Engineer: The target is a lecithin retinol acyltransferase family protein from Aeromonas: MPLLQPGDHLVSPRTGYQHHGLYLGDHQVIHYQGFSAGELSGQITITSLAEFCQEHDYHIQHHETRAYNREDSMDRAYSRLGETHYSTLFNNCEHFVLWCIVSPPM

The starting antibody Fv is: VH: EVQLVQSGAEVKKPGESLKISCKGSGYNFRRGYIGWVRQMPGKGLEWMGDIIPPNGRTTYSEKFKVQVTISADKSISTAYLQWSSLKASDTAMYYCARMPSYYFLSLDSEDNYWGQGTLVTVSS VL: DIVMTQTPLSLSVTPGQPASISCRSSQSLLNSYGGNMLHWYLQKPGQSPQLLIYKASNLASGVPDRFSGSGSGTDFTLKISRVEAEDVGVYYCSQSVQKPQTFGQGTKVEIK

Predicted structure:
Amino acid sequence: MPLLQPGDHLVSPRTGYQHHGLYLGDHQVIHYQGFSAGELSGQITITSLAEFCQEHDYHIQHHETRAYNREDSMDRAYSRLGETHYSTLFNNCEHFVLWCIVSPPM
Amino acid sequence: EVQLVQSGAEVKKPGESLKISCKGSGYNFRRGYIGWVRQMPGKGLEWMGDIIPPNGRTTYSEKFKVQVTISADKSISTAYLQWSSLKASDTAMYYCARMPSYYFLSLDSEDNYWGQGTLVTVSS
Amino acid sequence: DIVMTQTPLSLSVTPGQPASISCRSSQSLLNSYGGNMLHWYLQKPGQSPQLLIYKASNLASGVPDRFSGSGSGTDFTLKISRVEAEDVGVYYCSQSVQKPQTFGQGTKVEIK
């Protein structure tokens, strides 16, 4: 059984879409919350794995090649912690995680 | 192992500038945030603001927004709190800390790393 | 700003007796996942604050289990089942549900 490792790309299903996050270890996930109400929505934040999953399952999305290793991917994720004001292309949850792992500099 | 070590006590006069430091060690300084907390003599704790070192994003309590500047130099794992012109009412203990924060919604987060404090005394 | 109100502000306790400190917030401390972003600290004389309880009821590492936290929304309680001499200091509640983060006024606990 594969073990969760820091830097893993996590995917948790929702109705009609998938939610993406980057695992940080210690049951913590950094991800873009796509809510549109208040100061807390549309923000990159750290939650528990349970809060990331919201009673759904999750799986690890494997990357055969990475532009950034696991440690560098986590550093990139932290560099955007607290970021708000998103566009559909740059601020969705999948886009954020891929930026951490495989996206070259924009 | 995780430590936040603050610069030493300061005795200053009104109108002087001051920059105090908080050096992090035992963890990756680029991960997390550093908050600043004031404690006036005989009084309670007041959150002043915070900084995300990797991108320099700061947030201030409105009370302190024009009073101080929070900054960081990630190349030396150090956060700073700075006054351009001290007042006697700035006399206090100042802590840097990693503590539970609105950046973290995790049920398992127990960030609890406090500097030893820097006593700032401002008197004529 | 969320106002945090502690009662009592001072508490004198016979060793071995229980103690209870109340914290009320002017707004709900529930986050969008239903977690209570309410934390308890102890500042022992001459020391930096130390975390006792995070998210209302979770014991921080190394904290004795005679400490417990309860409550939800706006009304929270810290309990010490049997007060010991080492528990002397000022107890603060704090919220991190929104900026600015805020603290209660503190409750000074003394041994009589």

How does it sit?

Analyst: Every binding judgment here, like every structure, comes from computation rather than experiment. Numbering is sequential along each chain; HC and LC mark the binder's heavy and light chains, and unprefixed residues are the target's.

CDR-H3 pairs its backbone with the target strand at Ile46. HC Arg31 and CDR-H2 meet the helix around Asp75 and Ser79, while LC Tyr33 lies against Thr47 and Glu51.

Engineer: With that as parent, what does HC Arg31 to Tyr do?

Analyst: The arginine forms salt bridges with Glu71 and Asp75 and rests against Met74 and Tyr78. Predicted affinity falls. No reliable pose emerges, but tyrosine presumably cannot satisfy that acidic pair.

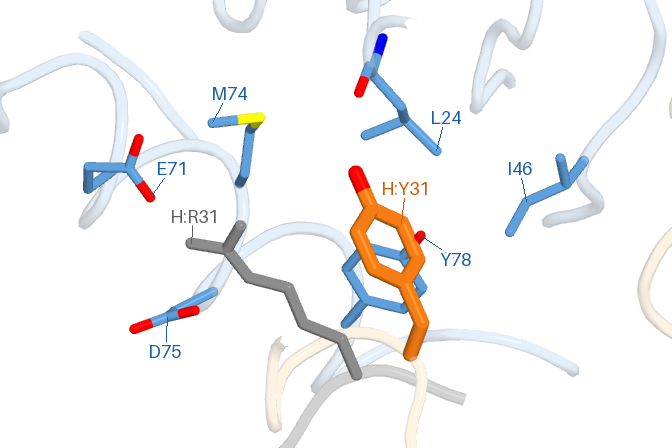
HC Arg31 to Tyr on the parent's pose near Glu71 and Asp75, with the old side chain gray, the new orange and target residues blue. Throughout, dashed lines are the polar contacts of just the one model drawn; a bond that most other predictions lack is treated as absent in the text.

Engineer: And HC Asp108 to Lys?

Analyst: This CDR-H3 aspartate only grazes Ser48. The substitution is expected to help, giving a new parent. Lysine forms a salt bridge with Asp26 and a hydrogen bond with Gln28, probably suiting this acidic spot better.

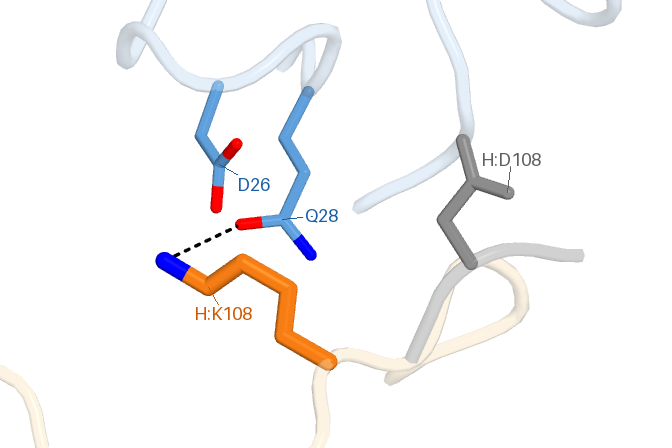
HC Asp108 to Lys in the new pose, beside Asp26 and Gln28.

Engineer: What about HC Asp111 to Tyr?

Analyst: The aspartate, also in CDR-H3, brushes Gln28. Predicted affinity decreases sharply. The variant cannot be placed confidently, and so slight an original contact does not explain the loss.

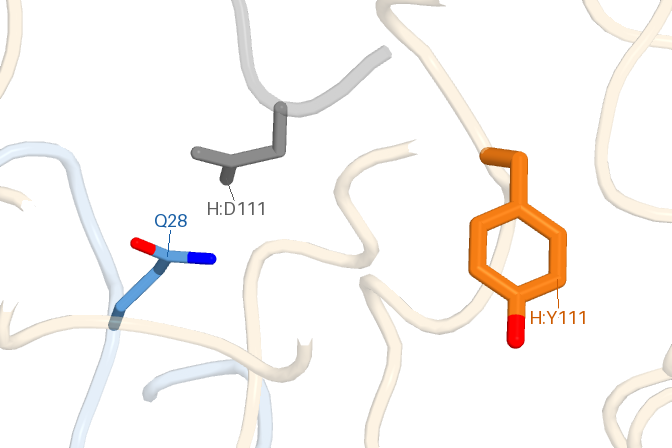
HC Asp111 to Tyr on the parent's pose, near Gln28.

Engineer: Suppose we combine HC Arg31 to His, HC Tyr103 to Gln and HC Ser106 to Met?

Analyst: The arginine holds the acidic pair, the tyrosine covers Leu81 and Gly82, and the serine meets Gln28, Thr47 and Ser48. This round is predicted to be very damaging. The pose is uncertain; losing both charge and aromatic packing may be responsible.

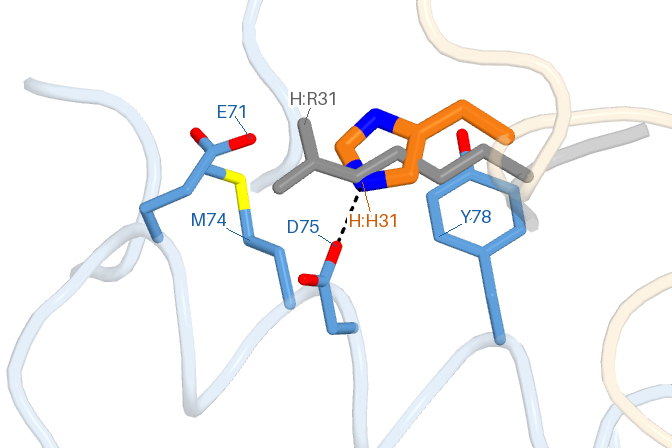
HC Arg31 to His, with Glu71, Asp75 and Tyr78.

Engineer: How does LC Tyr33 to Gln fare?

Analyst: The CDR-L1 ring spans Gln33, Thr47, Glu51 and Gln54. Replacing it is expected to hurt. Glutamine reaches only Glu51, suggesting that the ring's breadth matters.

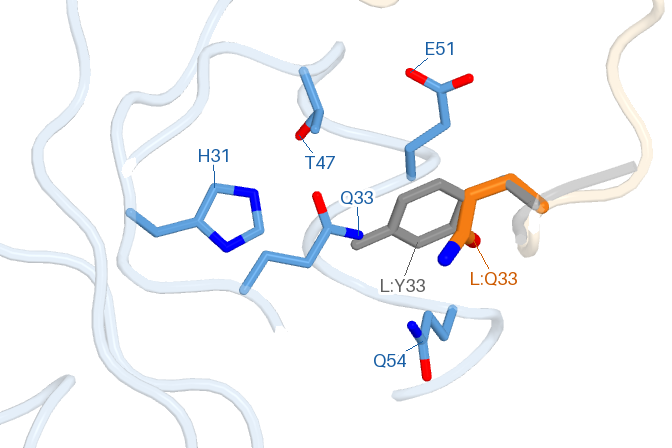
LC Tyr33 to Gln, with Gln33, Thr47 and Glu51.

Engineer: And HC Tyr102 to Arg, HC Tyr103 to Phe and LC Tyr33 to Phe?

Analyst: The first tyrosine touches Gln43, the second Leu81 and Gly82, and the third the patch just described. The set is predicted to be tolerated, without gain, so the parent stays. Arginine skims Gln43 and Thr45, while both phenylalanines preserve the packing, so those two hydroxyls look dispensable.

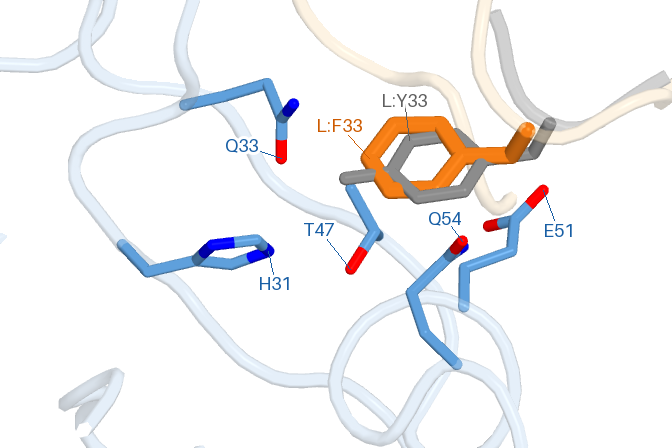
LC Tyr33 to Phe, with Gln33, Thr47 and Gln54.

Engineer: What of HC Ser106 to Phe, HC Asp111 to Thr and LC Tyr33 to Thr?

Analyst: The serine's backbone bonds to Gln28, the aspartate brushes it, and the tyrosine covers the Glu51 patch. Predicted affinity decreases. HC Phe106 packs without that bond, HC Thr111 has no stable contact, and LC Thr33 engages only Glu51. Losing the tyrosine ring plausibly contributes, though no substitution is isolated.

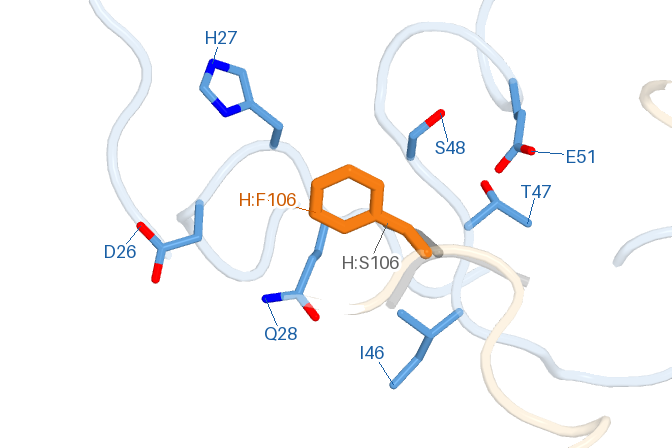
HC Ser106 to Phe, with Gln28, Thr47 and Ser48.

Engineer: What happens with HC Arg31 to Lys?

Analyst: Besides its salt bridges, arginine hydrogen-bonds to the Glu71 backbone. The swap is predicted to be harmful. Lysine touches only Tyr78, although HC Arg30 picks up Asp75. Charge alone seems insufficient without arginine's reach and branched hydrogen-bonding tip.

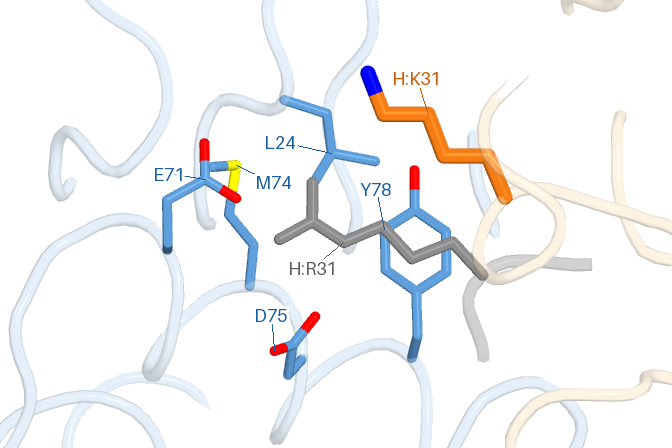
HC Arg31 to Lys, with Glu71, Asp75 and Tyr78.

Engineer: And HC Pro54 to Ala?

Analyst: This CDR-H2 proline leans on Tyr78 and Ser79. Predicted affinity rises, and the variant becomes the parent. Alanine keeps only Tyr78, and HC Asn28 loses its bond to Asp75, so contacts do not explain the gain. Perhaps the loop relaxes.

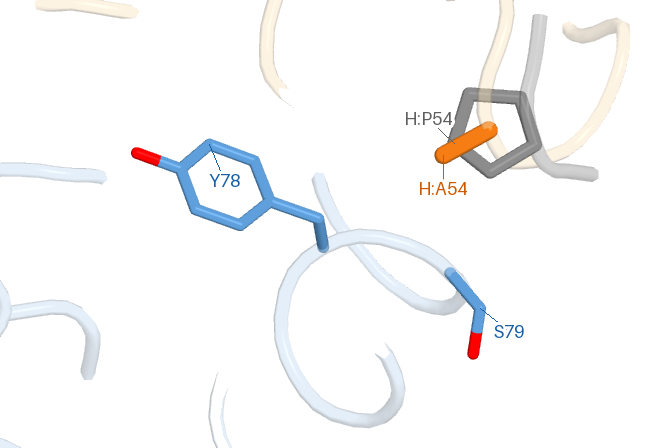
HC Pro54 to Ala, beside Tyr78 and Ser79.

Engineer: How about HC Ile52 to Val, HC Tyr103 to Asp and HC Leu105 to Tyr?

Analyst: The isoleucine and tyrosine touch Leu81, and the tyrosine and leucine pair backbones with Ile46. Predicted affinity falls steeply. Valine retains Leu81, but both backbone bonds vanish, so disrupted strand pairing is the likely cause.

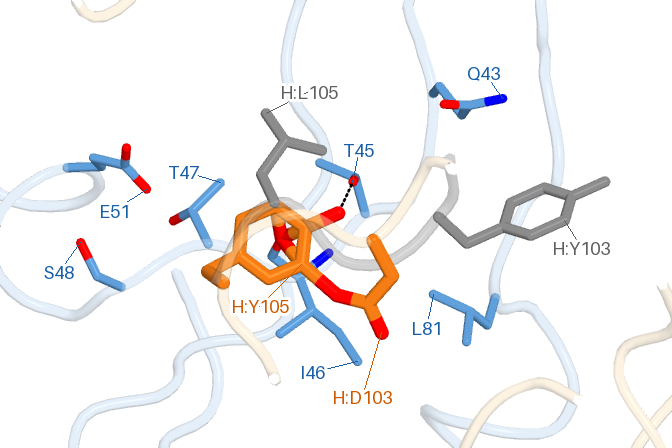
HC Tyr103 to Asp and HC Leu105 to Tyr, around Ile46, Thr47 and Leu81.

Engineer: And HC Arg57 to Leu, HC Phe104 to Val and LC Gly35 to Ser?

Analyst: The arginine bonds to the Leu81 backbone and touches Gly82 and Glu83, the phenylalanine meets Ile46 and Leu81, and the glycine has no lasting contact. The combination is predicted to be advantageous and becomes the parent. Leucine keeps Gly82, valine keeps Ile46, and serine hydrogen-bonds to Glu51. Elsewhere CDR-H3 gains contacts with Gln43, Thr45 and Gln28. It may seat better, but the credit belongs to the set.

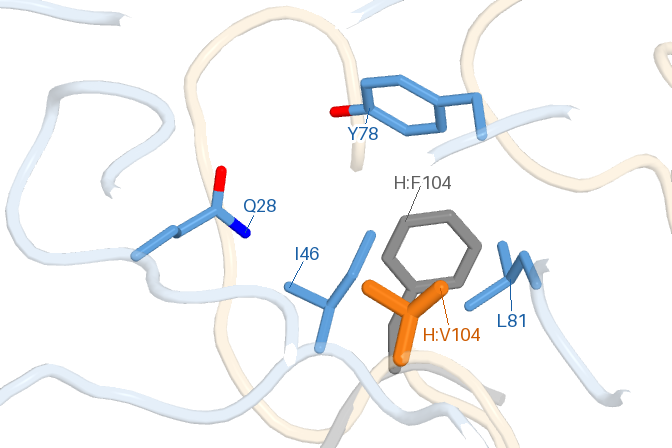
HC Phe104 to Val, with Ile46 and Leu81.

Engineer: What does HC Tyr102 to Val do?

Analyst: The tyrosine rests on Gln43. Predicted affinity holds steady, and the parent stays. Valine merely grazes Gln43 and Thr45, so this ring probably contributes little.

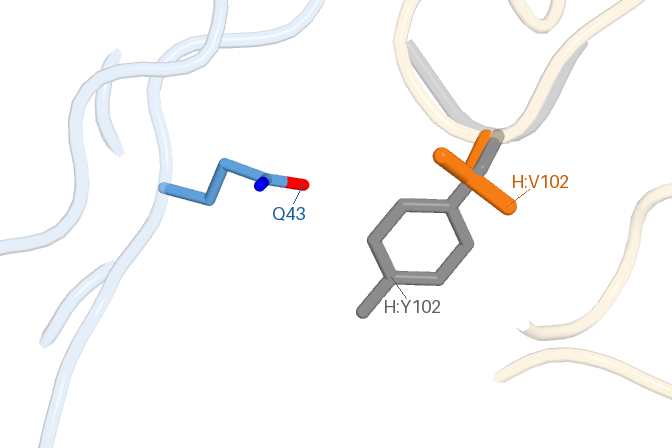
HC Tyr102 to Val, beside Gln43.

Engineer: And HC Lys108 to Asn?

Analyst: In this parent, lysine lies against Asp26 and Gln28 without a salt bridge. The substitution is predicted to be harmless but is not kept. Asparagine retains both contacts and bonds to Gln28, suggesting that positive charge is optional.

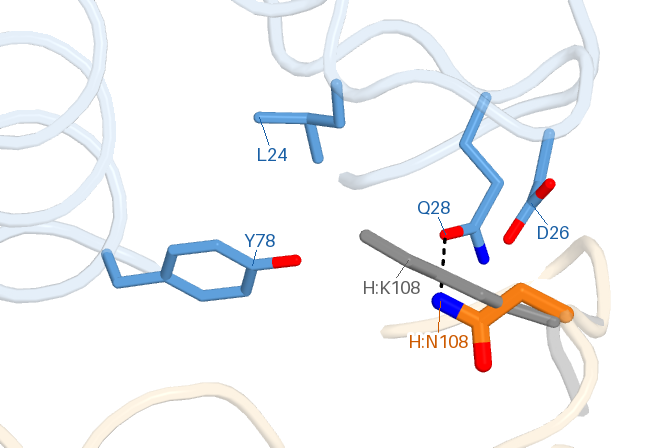
HC Lys108 to Asn, with Asp26 and Gln28.

Engineer: What about LC Ser32 to Asp?

Analyst: The serine has no consistent target partner. Predicted affinity is essentially unchanged, as is the parent. Aspartate touches Ser36 but approaches the negative Glu39, effects that may cancel.

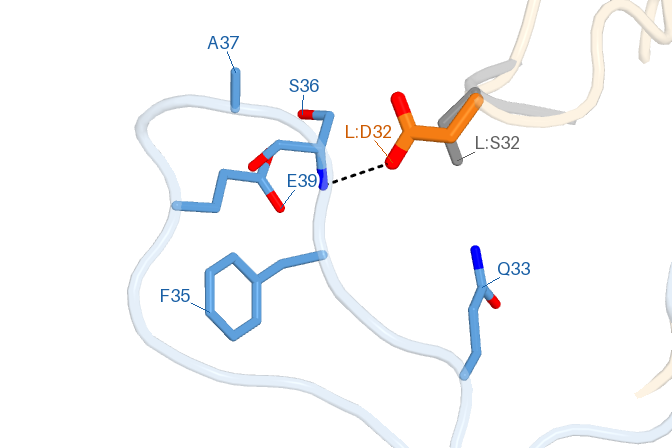
LC Ser32 to Asp, near Ser36 and Glu39.

Engineer: And HC Ser106 to Asn?

Analyst: Serine contacts Thr47 and Ser48, and its backbone bonds to Gln28. Asparagine is predicted to be tolerated, without displacing the parent. It preserves all three contacts, which probably explains the tie.

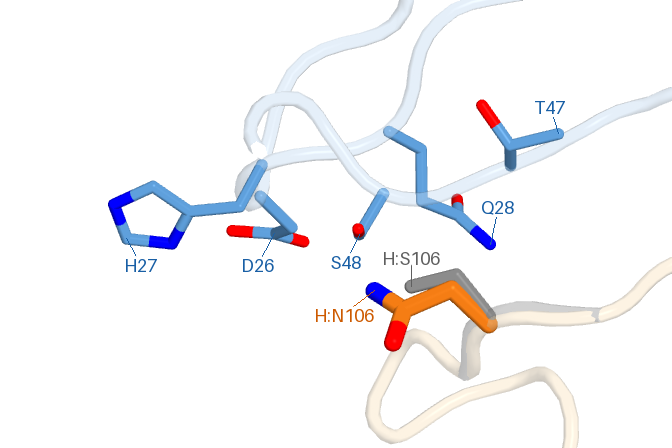
HC Ser106 to Asn, with Gln28, Thr47 and Ser48.

Engineer: How do HC Asn55 to Asp, HC Leu57 to Val and HC Tyr103 to Arg fare?

Analyst: The asparagine bonds to the Ser79 and Leu81 backbones, the leucine touches Gly82, and the tyrosine covers Gln43, Leu81 and Gly82. This round is expected to hurt badly. There is no dependable pose; losing a hydrogen-bond donor and a ring could both matter.

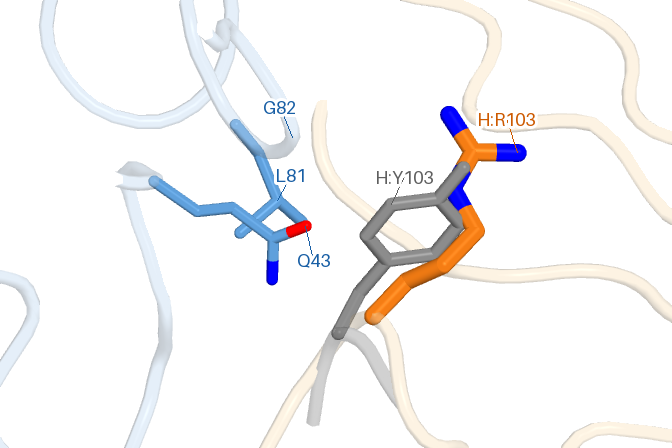
HC Tyr103 to Arg on the parent's pose, near Gln43, Leu81 and Gly82.

Engineer: And HC Tyr102 to Pro, HC Leu105 to Glu and HC Ser106 to Ala?

Analyst: These line the target strand from Gln43 to Ser48, with leucine against Thr45 and Thr47. Predicted affinity decreases greatly. Proline skims Thr45, glutamate keeps the Ile46 bond but nears Glu51, and alanine lacks the Gln28 bond. Charge repulsion and backbone strain may combine.

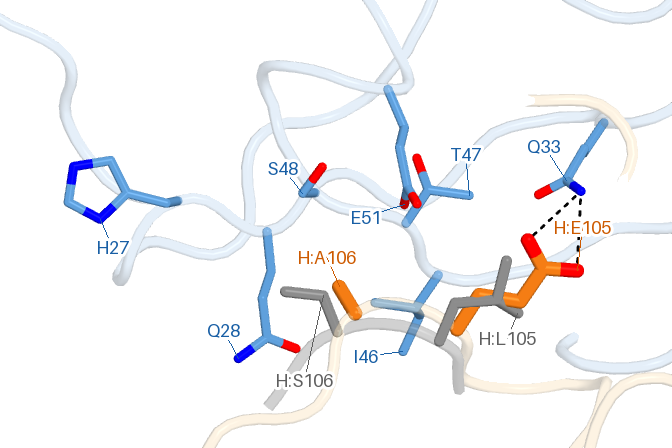
HC Leu105 to Glu and HC Ser106 to Ala, with Gln28, Thr47 and Glu51.

Engineer: Which design comes out best?

Analyst: It carries HC Pro54 to Ala, HC Arg57 to Leu, HC Phe104 to Val, HC Asp108 to Lys and LC Gly35 to Ser. Its interface is confidently modelled, with predicted affinity far above the start's.

Its sequence is: VH: EVQLVQSGAEVKKPGESLKISCKGSGYNFRRGYIGWVRQMPGKGLEWMGDIIPANGLTTYSEKFKVQVTISADKSISTAYLQWSSLKASDTAMYYCARMPSYYVLSLKSEDNYWGQGTLVTVSS VL: DIVMTQTPLSLSVTPGQPASISCRSSQSLLNSYGSNMLHWYLQKPGQSPQLLIYKASNLASGVPDRFSGSGSGTDFTLKISRVEAEDVGVYYCSQSVQKPQTFGQGTKVEIK

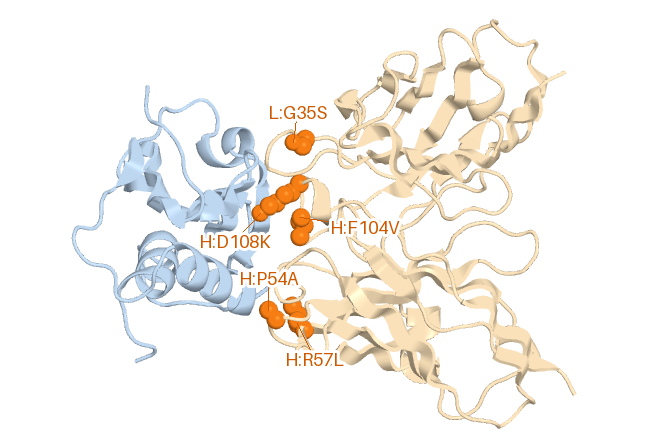
The final complex, with the target pale blue, the binder pale orange and side chains differing from the start as orange spheres.

Engineer: So what does this target want?

Analyst: The predictions favor backbone pairing with Ile46 through HC positions 103 and 105, with an aromatic ring at the first and leucine at the second. They also favor HC Arg31 against Glu71 and Asp75, and a ring at LC 33. Around those anchors, they prefer alanine at HC 54, lysine or asparagine at HC 108, and HC Leu57, HC Val104 and LC Ser35 as a set. HC 102 accepts valine, and HC 106 asparagine.

They argue against replacing HC Arg31, even with lysine, removing the LC 33 ring, or putting tyrosine at HC 111. Charged residues at HC 103 and HC 105 also look risky, though that evidence comes only from combined substitutions.